The target was Proteinase inhibitor I4 serpin from Micromonospora.

Target sequence: MPFARRTATLALAAVLGGLAAPASPAQAAPRPGPETPSVLLLTVDDGAGLRATVLTCGPTGGLHPDPITACRLVARVDGDLDALDVDGAPCTSQYDPVVARAVGIWQDRPVSYTRTFGNACLMQRTTASLFTF

Starting binder sequence: QKADFSKLDDKNPKESLEKFLEALERGAPPGMEKMKKPRRKLREILEKDPDFAKDFPGFLKSIGKQLEERMEKGEATEAQRELYRLLFEQ

Folding the sequences together gives this model.
């Protein structure tokens, strides 16, 4: 049975540590529990004012106007918001900067995110509805 | 029912954070019935984030305005009304 193909690193675990079944987590990524609560405090500062919301996931909710979509967006990048890049419709190059911030917990891991976008269109193009509130 | 931002405006960010975390611990936020489990970890993350400390008074003001608008329109949930009460009416 070709069990080694499941993870190439598993064949190396044939080192016969034996009882080292899950004992060698150094090579395994942490397993987020799907029911582990996540809480993100989100802000957008566009120079005219600060807008803010709270997003919860596992269970989905908070004050975000579309928390189901927002939780899916964050899950797609496993909480690494710097990796968000939806690549939506084209934007003008008008410079009207907005600062998006997120801080909190994604499935037991800390989140601290800050990014300045050249305008709100670029923010929405990159982050979809996550910072739309 | 308008938020009393003067009571929050005089507080440093740490005091405002403590009041927010107390509201969360009381189970007031929508969808947060299990929030108590990660509360300690959330406090630690927020206290170490210098950008959040600068933004937190504005964060609370924005939340308060949104809750007031929902309550005035009759669109606030019970959890949202409880969150408002805990943050702004004490």
């Amino acid at each position: 049975m070709p069990f080694a193909r499941r993870t190439a690193t598993l064949a190396l675990a044939a080192v016969l540590g034996g009882l080292a079944a899950p004992a060698s987590p150094a090579q395994a990524a942490p397993r987020p529990g799907p029911e582990t609560p996540s809480v993100l405090l989100l802000t957008v500062d566009d120079g005219a004012g600060l807008r803010a919301t709270v997003l919860t996931c596992g269970p989905t909710g908070g004050l975000h106007p579309d928390p189901i979509t927002a939780c899916r967006l964050v899950a797609r990048v496993d909480g690494d918001l710097d990796a968000l890049d939806v690549d939506g419709a084209p934007c003008t190059s008008q410079y009207d900067p907005v600062v998006a911030r997120a801080v909190g917990i994604w499935q037991d891991r800390p989140v601290s995110y800050t990014r300045t976008f050249g305008n709100a269109c670029l923010m929405q193009r990159t982050t979809a509805s996550l910072f739309t509130f | 029912q308008k938020a009393d931002f003067s009571k929050l405006d005089d507080k440093n960010p740490k005091e405002s954070l403590e009041k927010f975390l107390e509201a969360l611990e009381r189970g007031a936020p929508p969808g947060m019935e299990k929030m108590k489990k990660p509360r300690r970890k959330l406090r630690e993350i927020l206290e170490k984030d210098p950008d959040f400390a600068k933004d937190f008074p504005g964060f609370l003001k924005s939340i308060g305005k949104q809750l007031e608008e929902r309550m005035e329109k009759g669109e606030a949930t019970e959890a949202q009304r409880e969150l408002y009460r805990l943050l702004f009416e004490q």

All structures and effects on binding described here were computed from models of the complex, not measured.

The first trial combined p.Ile45Asn and p.Arg70Trp in the binder. Ile45 had rested against target Ile105 and Pro110, and Arg70 had hydrogen-bonded to the backbone of target Leu63. The pair was predicted to be severely damaging, and the variant could not be placed reliably. A polar amide on a nonpolar patch, or the loss of arginine's hydrogen bond, could have been responsible.

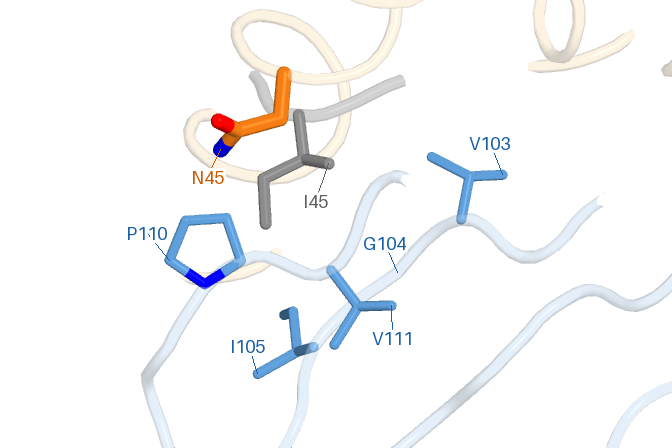
The p.Ile45Asn variant laid onto the earlier pose near target Ile105 and Pro110, with the old side chain gray, the new one orange and target residues blue. In every panel, a dashed line is a polar contact in that particular model; some don't hold up in repeat predictions, and the text doesn't count them.

Trial 2 paired p.Leu42Ile, where leucine met target Val39 and Gly104, with p.Phe52Tyr, where phenylalanine covered target Leu41 and Val103. It scored far below the working design, still the starting sequence, and gave no dependable pose. Though conservative, an altered branch point or an added hydroxyl may fit poorly against closely packed strands.

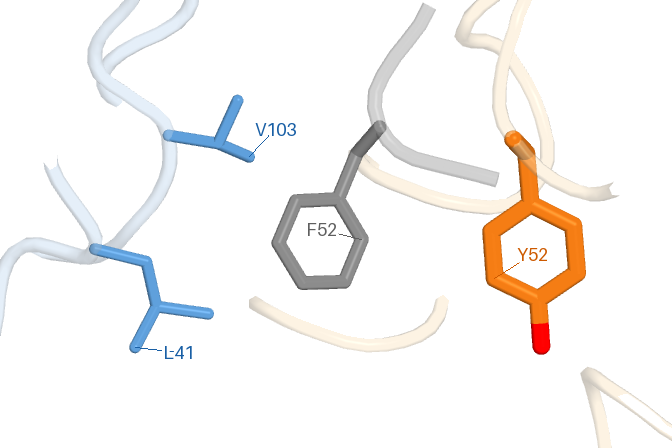
The p.Phe52Tyr mutation beside target Leu41 and Val103.

In trial 3, p.Pro30Glu and p.Gly31Pro altered a binder loop. Pro30 had no lasting partner, and Gly31 only grazed target Pro59. The result was predicted to be damaging. Glu30 stayed free, while Pro31 settled against target Pro59. Replacing flexible glycine with proline may have strained the loop enough to outweigh that contact.

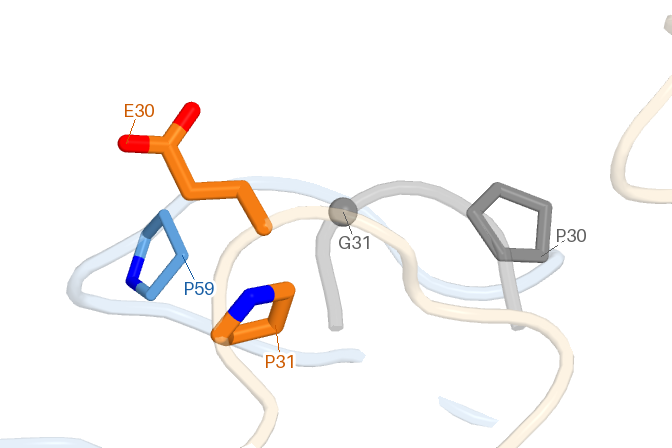
The p.Gly31Pro and p.Pro30Glu mutations near target Pro59, with the old binder laid onto the new pose.

Trial 4 introduced p.Met32Gln and p.Leu42Ser, replacing side chains that lay against target Thr56 and against target Val39 and Gly104, respectively. The variant scored below the working design, and its placement was uncertain. Both mutations made the helix face more polar, probably weakening its hydrophobic packing.

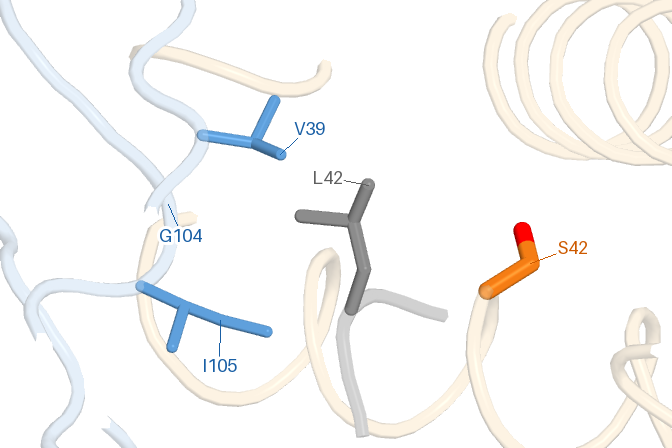
The p.Leu42Ser variant laid onto the earlier pose near target Val39, Gly104 and Ile105.

Trial 5 tested p.Pro30Lys, at the unengaged loop position, with p.Leu83Arg, where leucine touched target Leu63. These were predicted to be tolerated, with essentially no change, and were not kept. Lys30 found no steady partner. Arg83 lay along target Gly62 and Leu63 and hydrogen-bonded to the Gly62 backbone, while binder Gln80 left Leu63. Gains and losses may have cancelled.

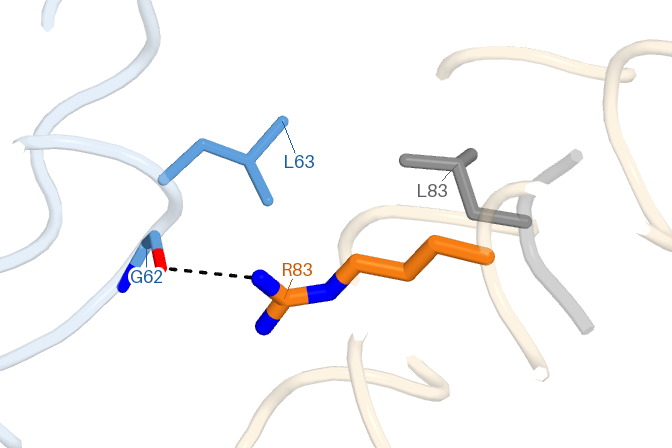
The p.Leu83Arg mutation beside target Gly62 and Leu63.

For trial 6, p.Lys34Arg replaced a lysine lying on target Pro37, and p.Phe52Leu replaced the ring over target Leu41 and Val103. The prediction was strongly damaging, with no trustworthy pose. Leucine might cover that patch less fully, although the arginine could also have contributed.

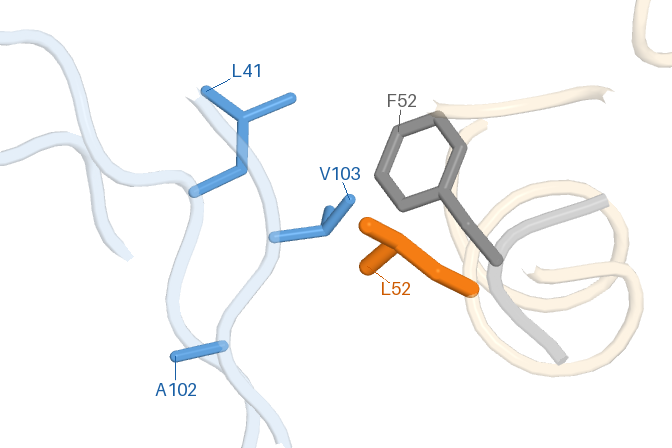
The p.Phe52Leu variant laid onto the earlier pose near target Leu41 and Val103.

Trial 7 made p.Leu46Gly and p.Phe52Pro, at binder positions that both contacted target Leu41 and Val103. This variant scored far below the working design and lacked a convincing pose. Glycine and proline remove hydrophobic bulk and tend to destabilize helices, so both packing and fold may have suffered.

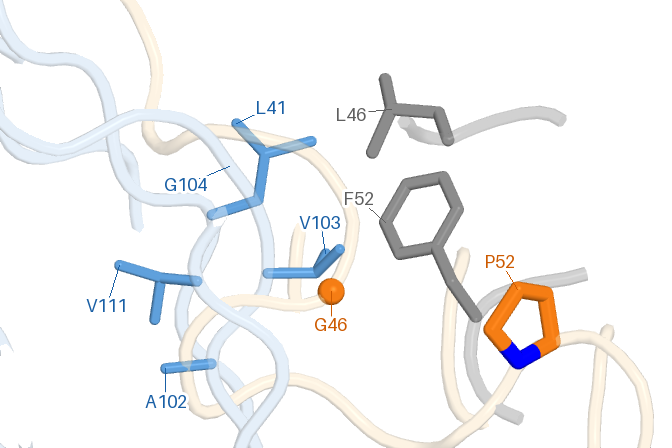
The p.Phe52Pro and p.Leu46Gly variant laid onto the earlier pose near target Leu41 and Val103.

Trial 8 changed only the leucine of the fourth helix that touched target Leu63, through p.Leu83Phe. It was predicted to be highly advantageous and became the working design. Phe83 kept the same partner, while binder Gln80 lost its contact there. The broad ring probably covered target Leu63 better than leucine or arginine had.

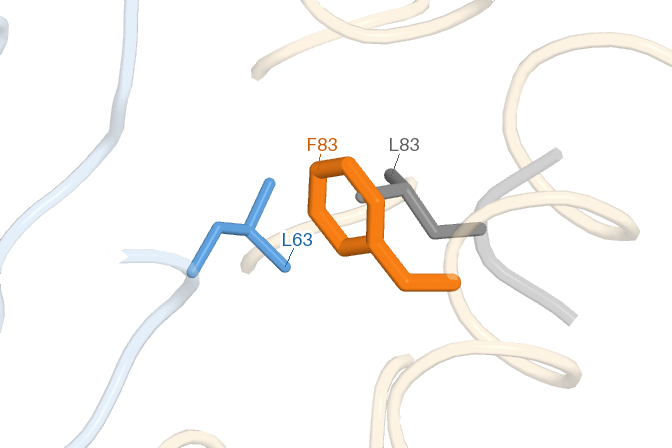
The p.Leu83Phe mutation beside target Leu63.

In trial 9, p.Gly58Tyr and p.Ile63Pro fell in the binder's third helix, where Gly58 brushed target Leu50 and Ile63 met target Thr53 and Leu63. The pair scored far below the working design. Tyr58 made no stable contact. Pro63 kept isoleucine's partners and added target Ala52, but binder Gln66 lost its hydrogen bond to the Ala52 backbone, and binder Leu67 left target Leu63. Proline plausibly distorted the helix.

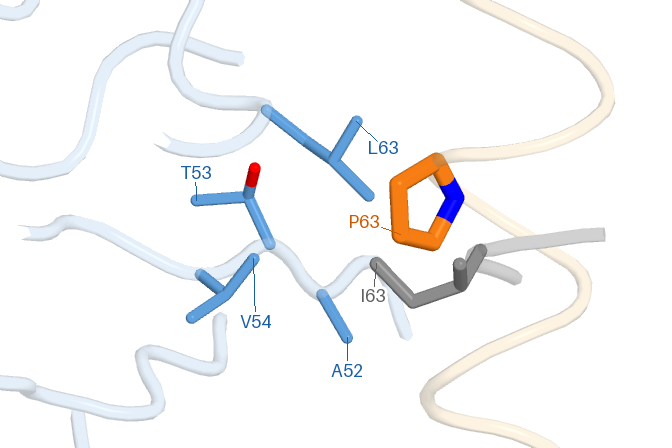
The p.Ile63Pro mutation near target Ala52, Thr53 and Leu63.

Trial 10 joined p.Leu42Phe to p.Ser62Gly. Leu42 had touched target Val39, Gly104 and Ile105, while Ser62 lay against target Arg51 and Ala52 and hydrogen-bonded to the latter's backbone. The combination was predicted to be very damaging. Phe42 additionally reached target Leu41, but Gly62 scarcely met the target, and the bonds from both binder positions 62 and 66 to Ala52 disappeared. Losing these polar anchors probably mattered, though the larger ring may have shared the blame.

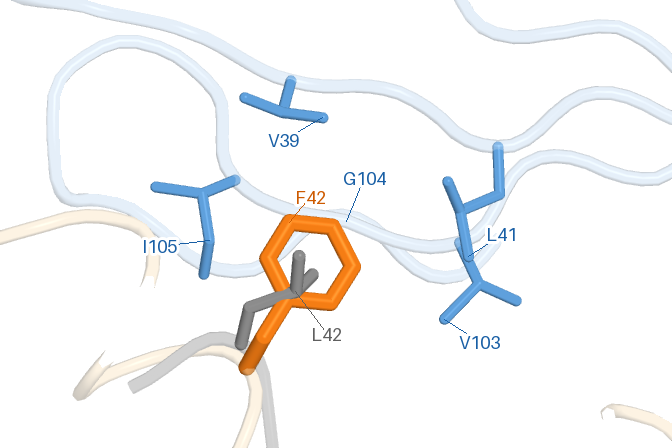
The p.Leu42Phe mutation among target Val39, Leu41, Gly104 and Ile105.

Trial 11 brought p.Ala28Leu, at a loop position with no regular partner, and p.Asp51Glu, where aspartate lay against target Arg101. The variant scored above the working design, and both mutations were carried forward. Leu28 reached target Gly62 and Leu63, Glu51 stayed on Arg101, and binder Gln80 regained target Leu63. Extra nonpolar cover on that target loop was a likely explanation, but neither mutation was tested alone.

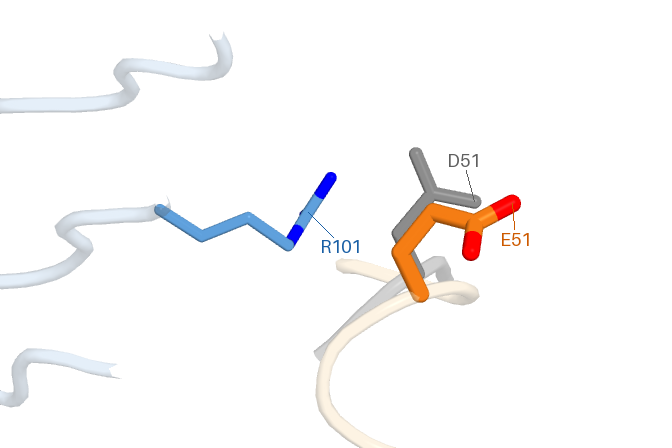
The p.Asp51Glu mutation beside target Arg101.

In trial 12, p.Ile45Val shortened the side chain on target Ile105 and Pro110, and p.Leu46Tyr enlarged the one on target Leu41 and Val103. Their predicted effect was severely damaging. Val45 touched target Val103 instead, Tyr46 had no consistent partner, and binder Phe20 and Phe59 both left target Val54. The size changes apparently disturbed packing well beyond their own positions.

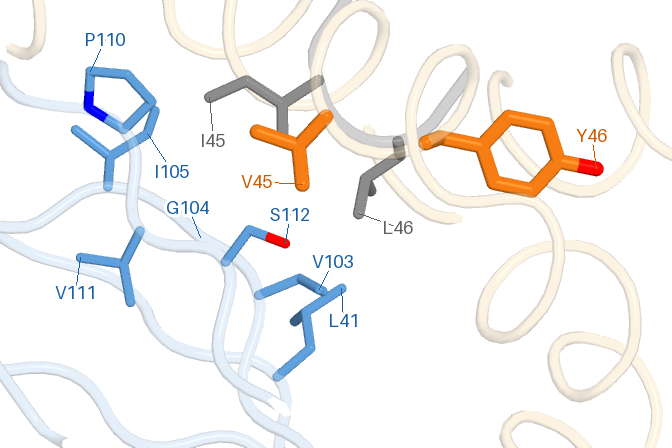
The p.Ile45Val and p.Leu46Tyr mutations near target Leu41, Val103, Ile105 and Pro110.

Trial 13 combined p.Asp55Leu and p.Phe59Ile. Asp55 had skimmed target Leu50 and Arg101, while Phe59 spanned target Leu41, Thr43 and Ala52 through Val54. The pair was predicted to be advantageous and joined the working design. Leu55 only brushed Leu50, and Ile59 retained Leu41, Thr43 and Ala52. Elsewhere, binder Met35 moved from target Val39 to Thr56, binder Pro38 gained target Ile105, and binder Phe52 gained target Arg101, as other contacts lapsed. The binder may have seated better, but the contacts did not clearly explain the gain.

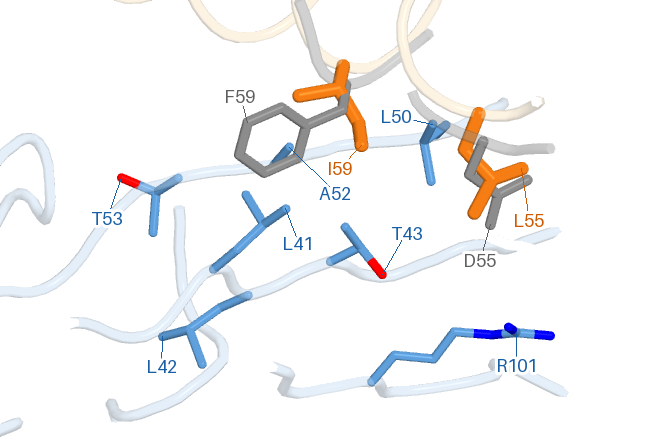
The p.Phe59Ile and p.Asp55Leu mutations near target Leu41, Thr43, Leu50 and Ala52.

Trial 14 applied p.Lys34Val and p.Gln80Tyr. Lys34 had touched target Pro37 and hydrogen-bonded to the backbone of target Glu35, and Gln80 had bonded to that of target Gly62. The variant scored far below the working design. Val34 merely grazed target Pro37 and Pro59, while Tyr80 lay on target Leu63 and bonded to its backbone. That bond and a new salt bridge from binder Lys37 to target Asp108 apparently could not replace the original anchors.

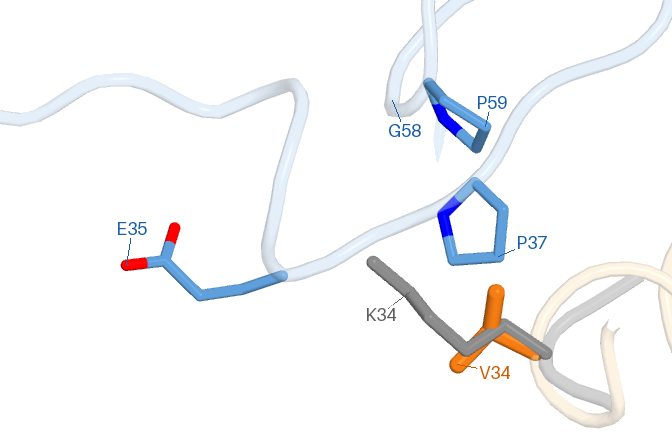
The p.Lys34Val mutation near target Glu35, Pro37 and Pro59.

Trial 15 paired p.Leu28Tyr, where leucine covered target Gly62 and Leu63, with p.Lys41Val, where lysine lay along target Ile105. The change was predicted to be damaging. Val41 touched target Ile105 and Pro110, but Tyr28 disengaged and the binder shifted, taking its Phe20 off target Val54. Tyrosine may have been too bulky for leucine's niche, though either mutation could have caused the shift.

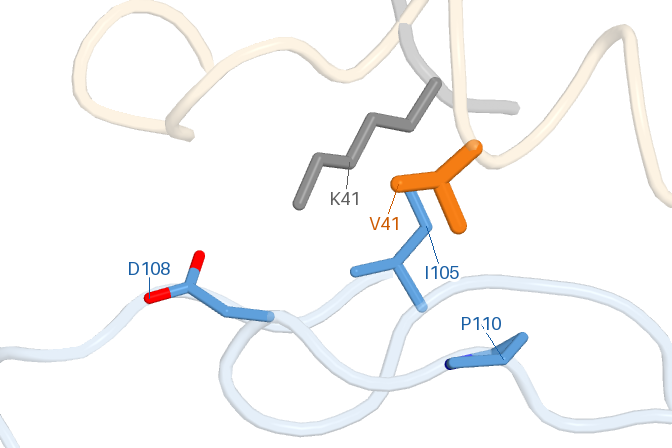
The p.Lys41Val mutation near target Ile105 and Pro110.

In trial 16, p.Leu28Val accompanied p.Leu42Phe, replacing leucines on target Gly62 and Leu63 and on target Val39 and Val103, respectively. This scored below the working design. Val28 lost hold of the target, perhaps being too short. Phe42 met target Val39, Leu41 and Gly104, but binder Met35 left target Thr56 and binder Pro38 left target Ile105, suggesting that the ring nudged its helix aside.

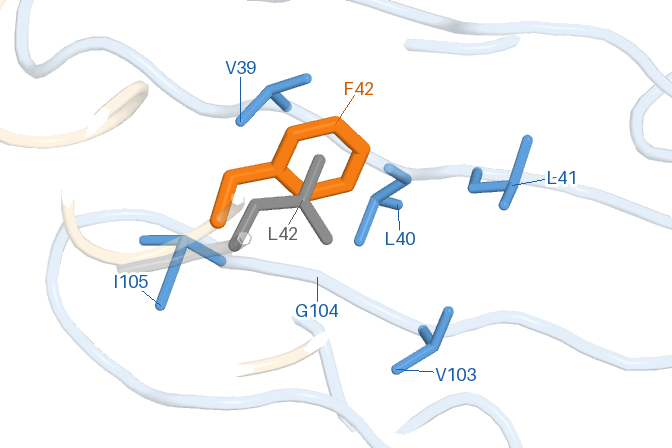
The p.Leu42Phe mutation among target Val39, Leu41, Val103 and Gly104.

The best design came from trial 13 and carried p.Ala28Leu, p.Asp51Glu, p.Asp55Leu, p.Phe59Ile and p.Leu83Phe. It scored far above the start, with a confidently predicted interface.

Final binder sequence: QKADFSKLDDKNPKESLEKFLEALERGLPPGMEKMKKPRRKLREILEKDPEFAKLFPGILKSIGKQLEERMEKGEATEAQREFYRLLFEQ

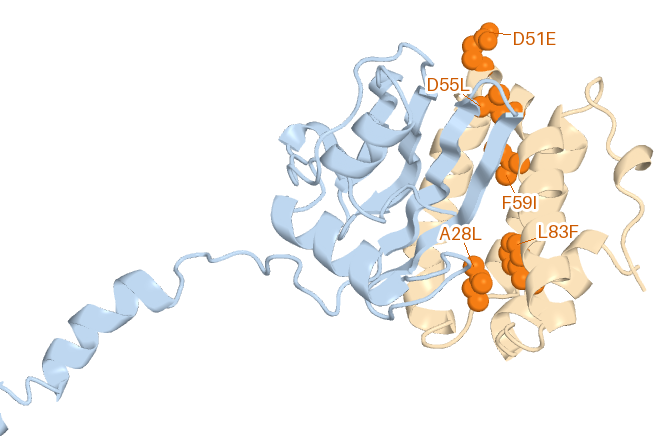
The whole final complex, with the target pale blue, the binder pale orange and side chains that differ from the start as orange spheres.

Overall, the predictions favored closely fitted hydrophobic side chains over the target's strand residues Val39, Leu41, Val103 and Ile105, supplied by binder Leu42, Ile45, Leu46, Phe52 and Ile59. They also favored nonpolar cover on target Leu63, from binder Leu28, Ile63, Leu67 and especially Phe83, the only mutation whose benefit was isolated. Around these patches, the preferred design had polar side chains bonding to the target backbone: binder Lys34 to Glu35, Ser62 and Gln66 to Ala52, Arg70 to Leu63, and Gln80 to Gly62.

The models disfavored variants with polar or resized side chains at binder positions 42, 45, 46 and 52, replacements for Leu28, new glycine or proline in the contacting helices, and removal of the backbone anchors. Because these changes were all made in pairs, each warning about a single position remained an inference.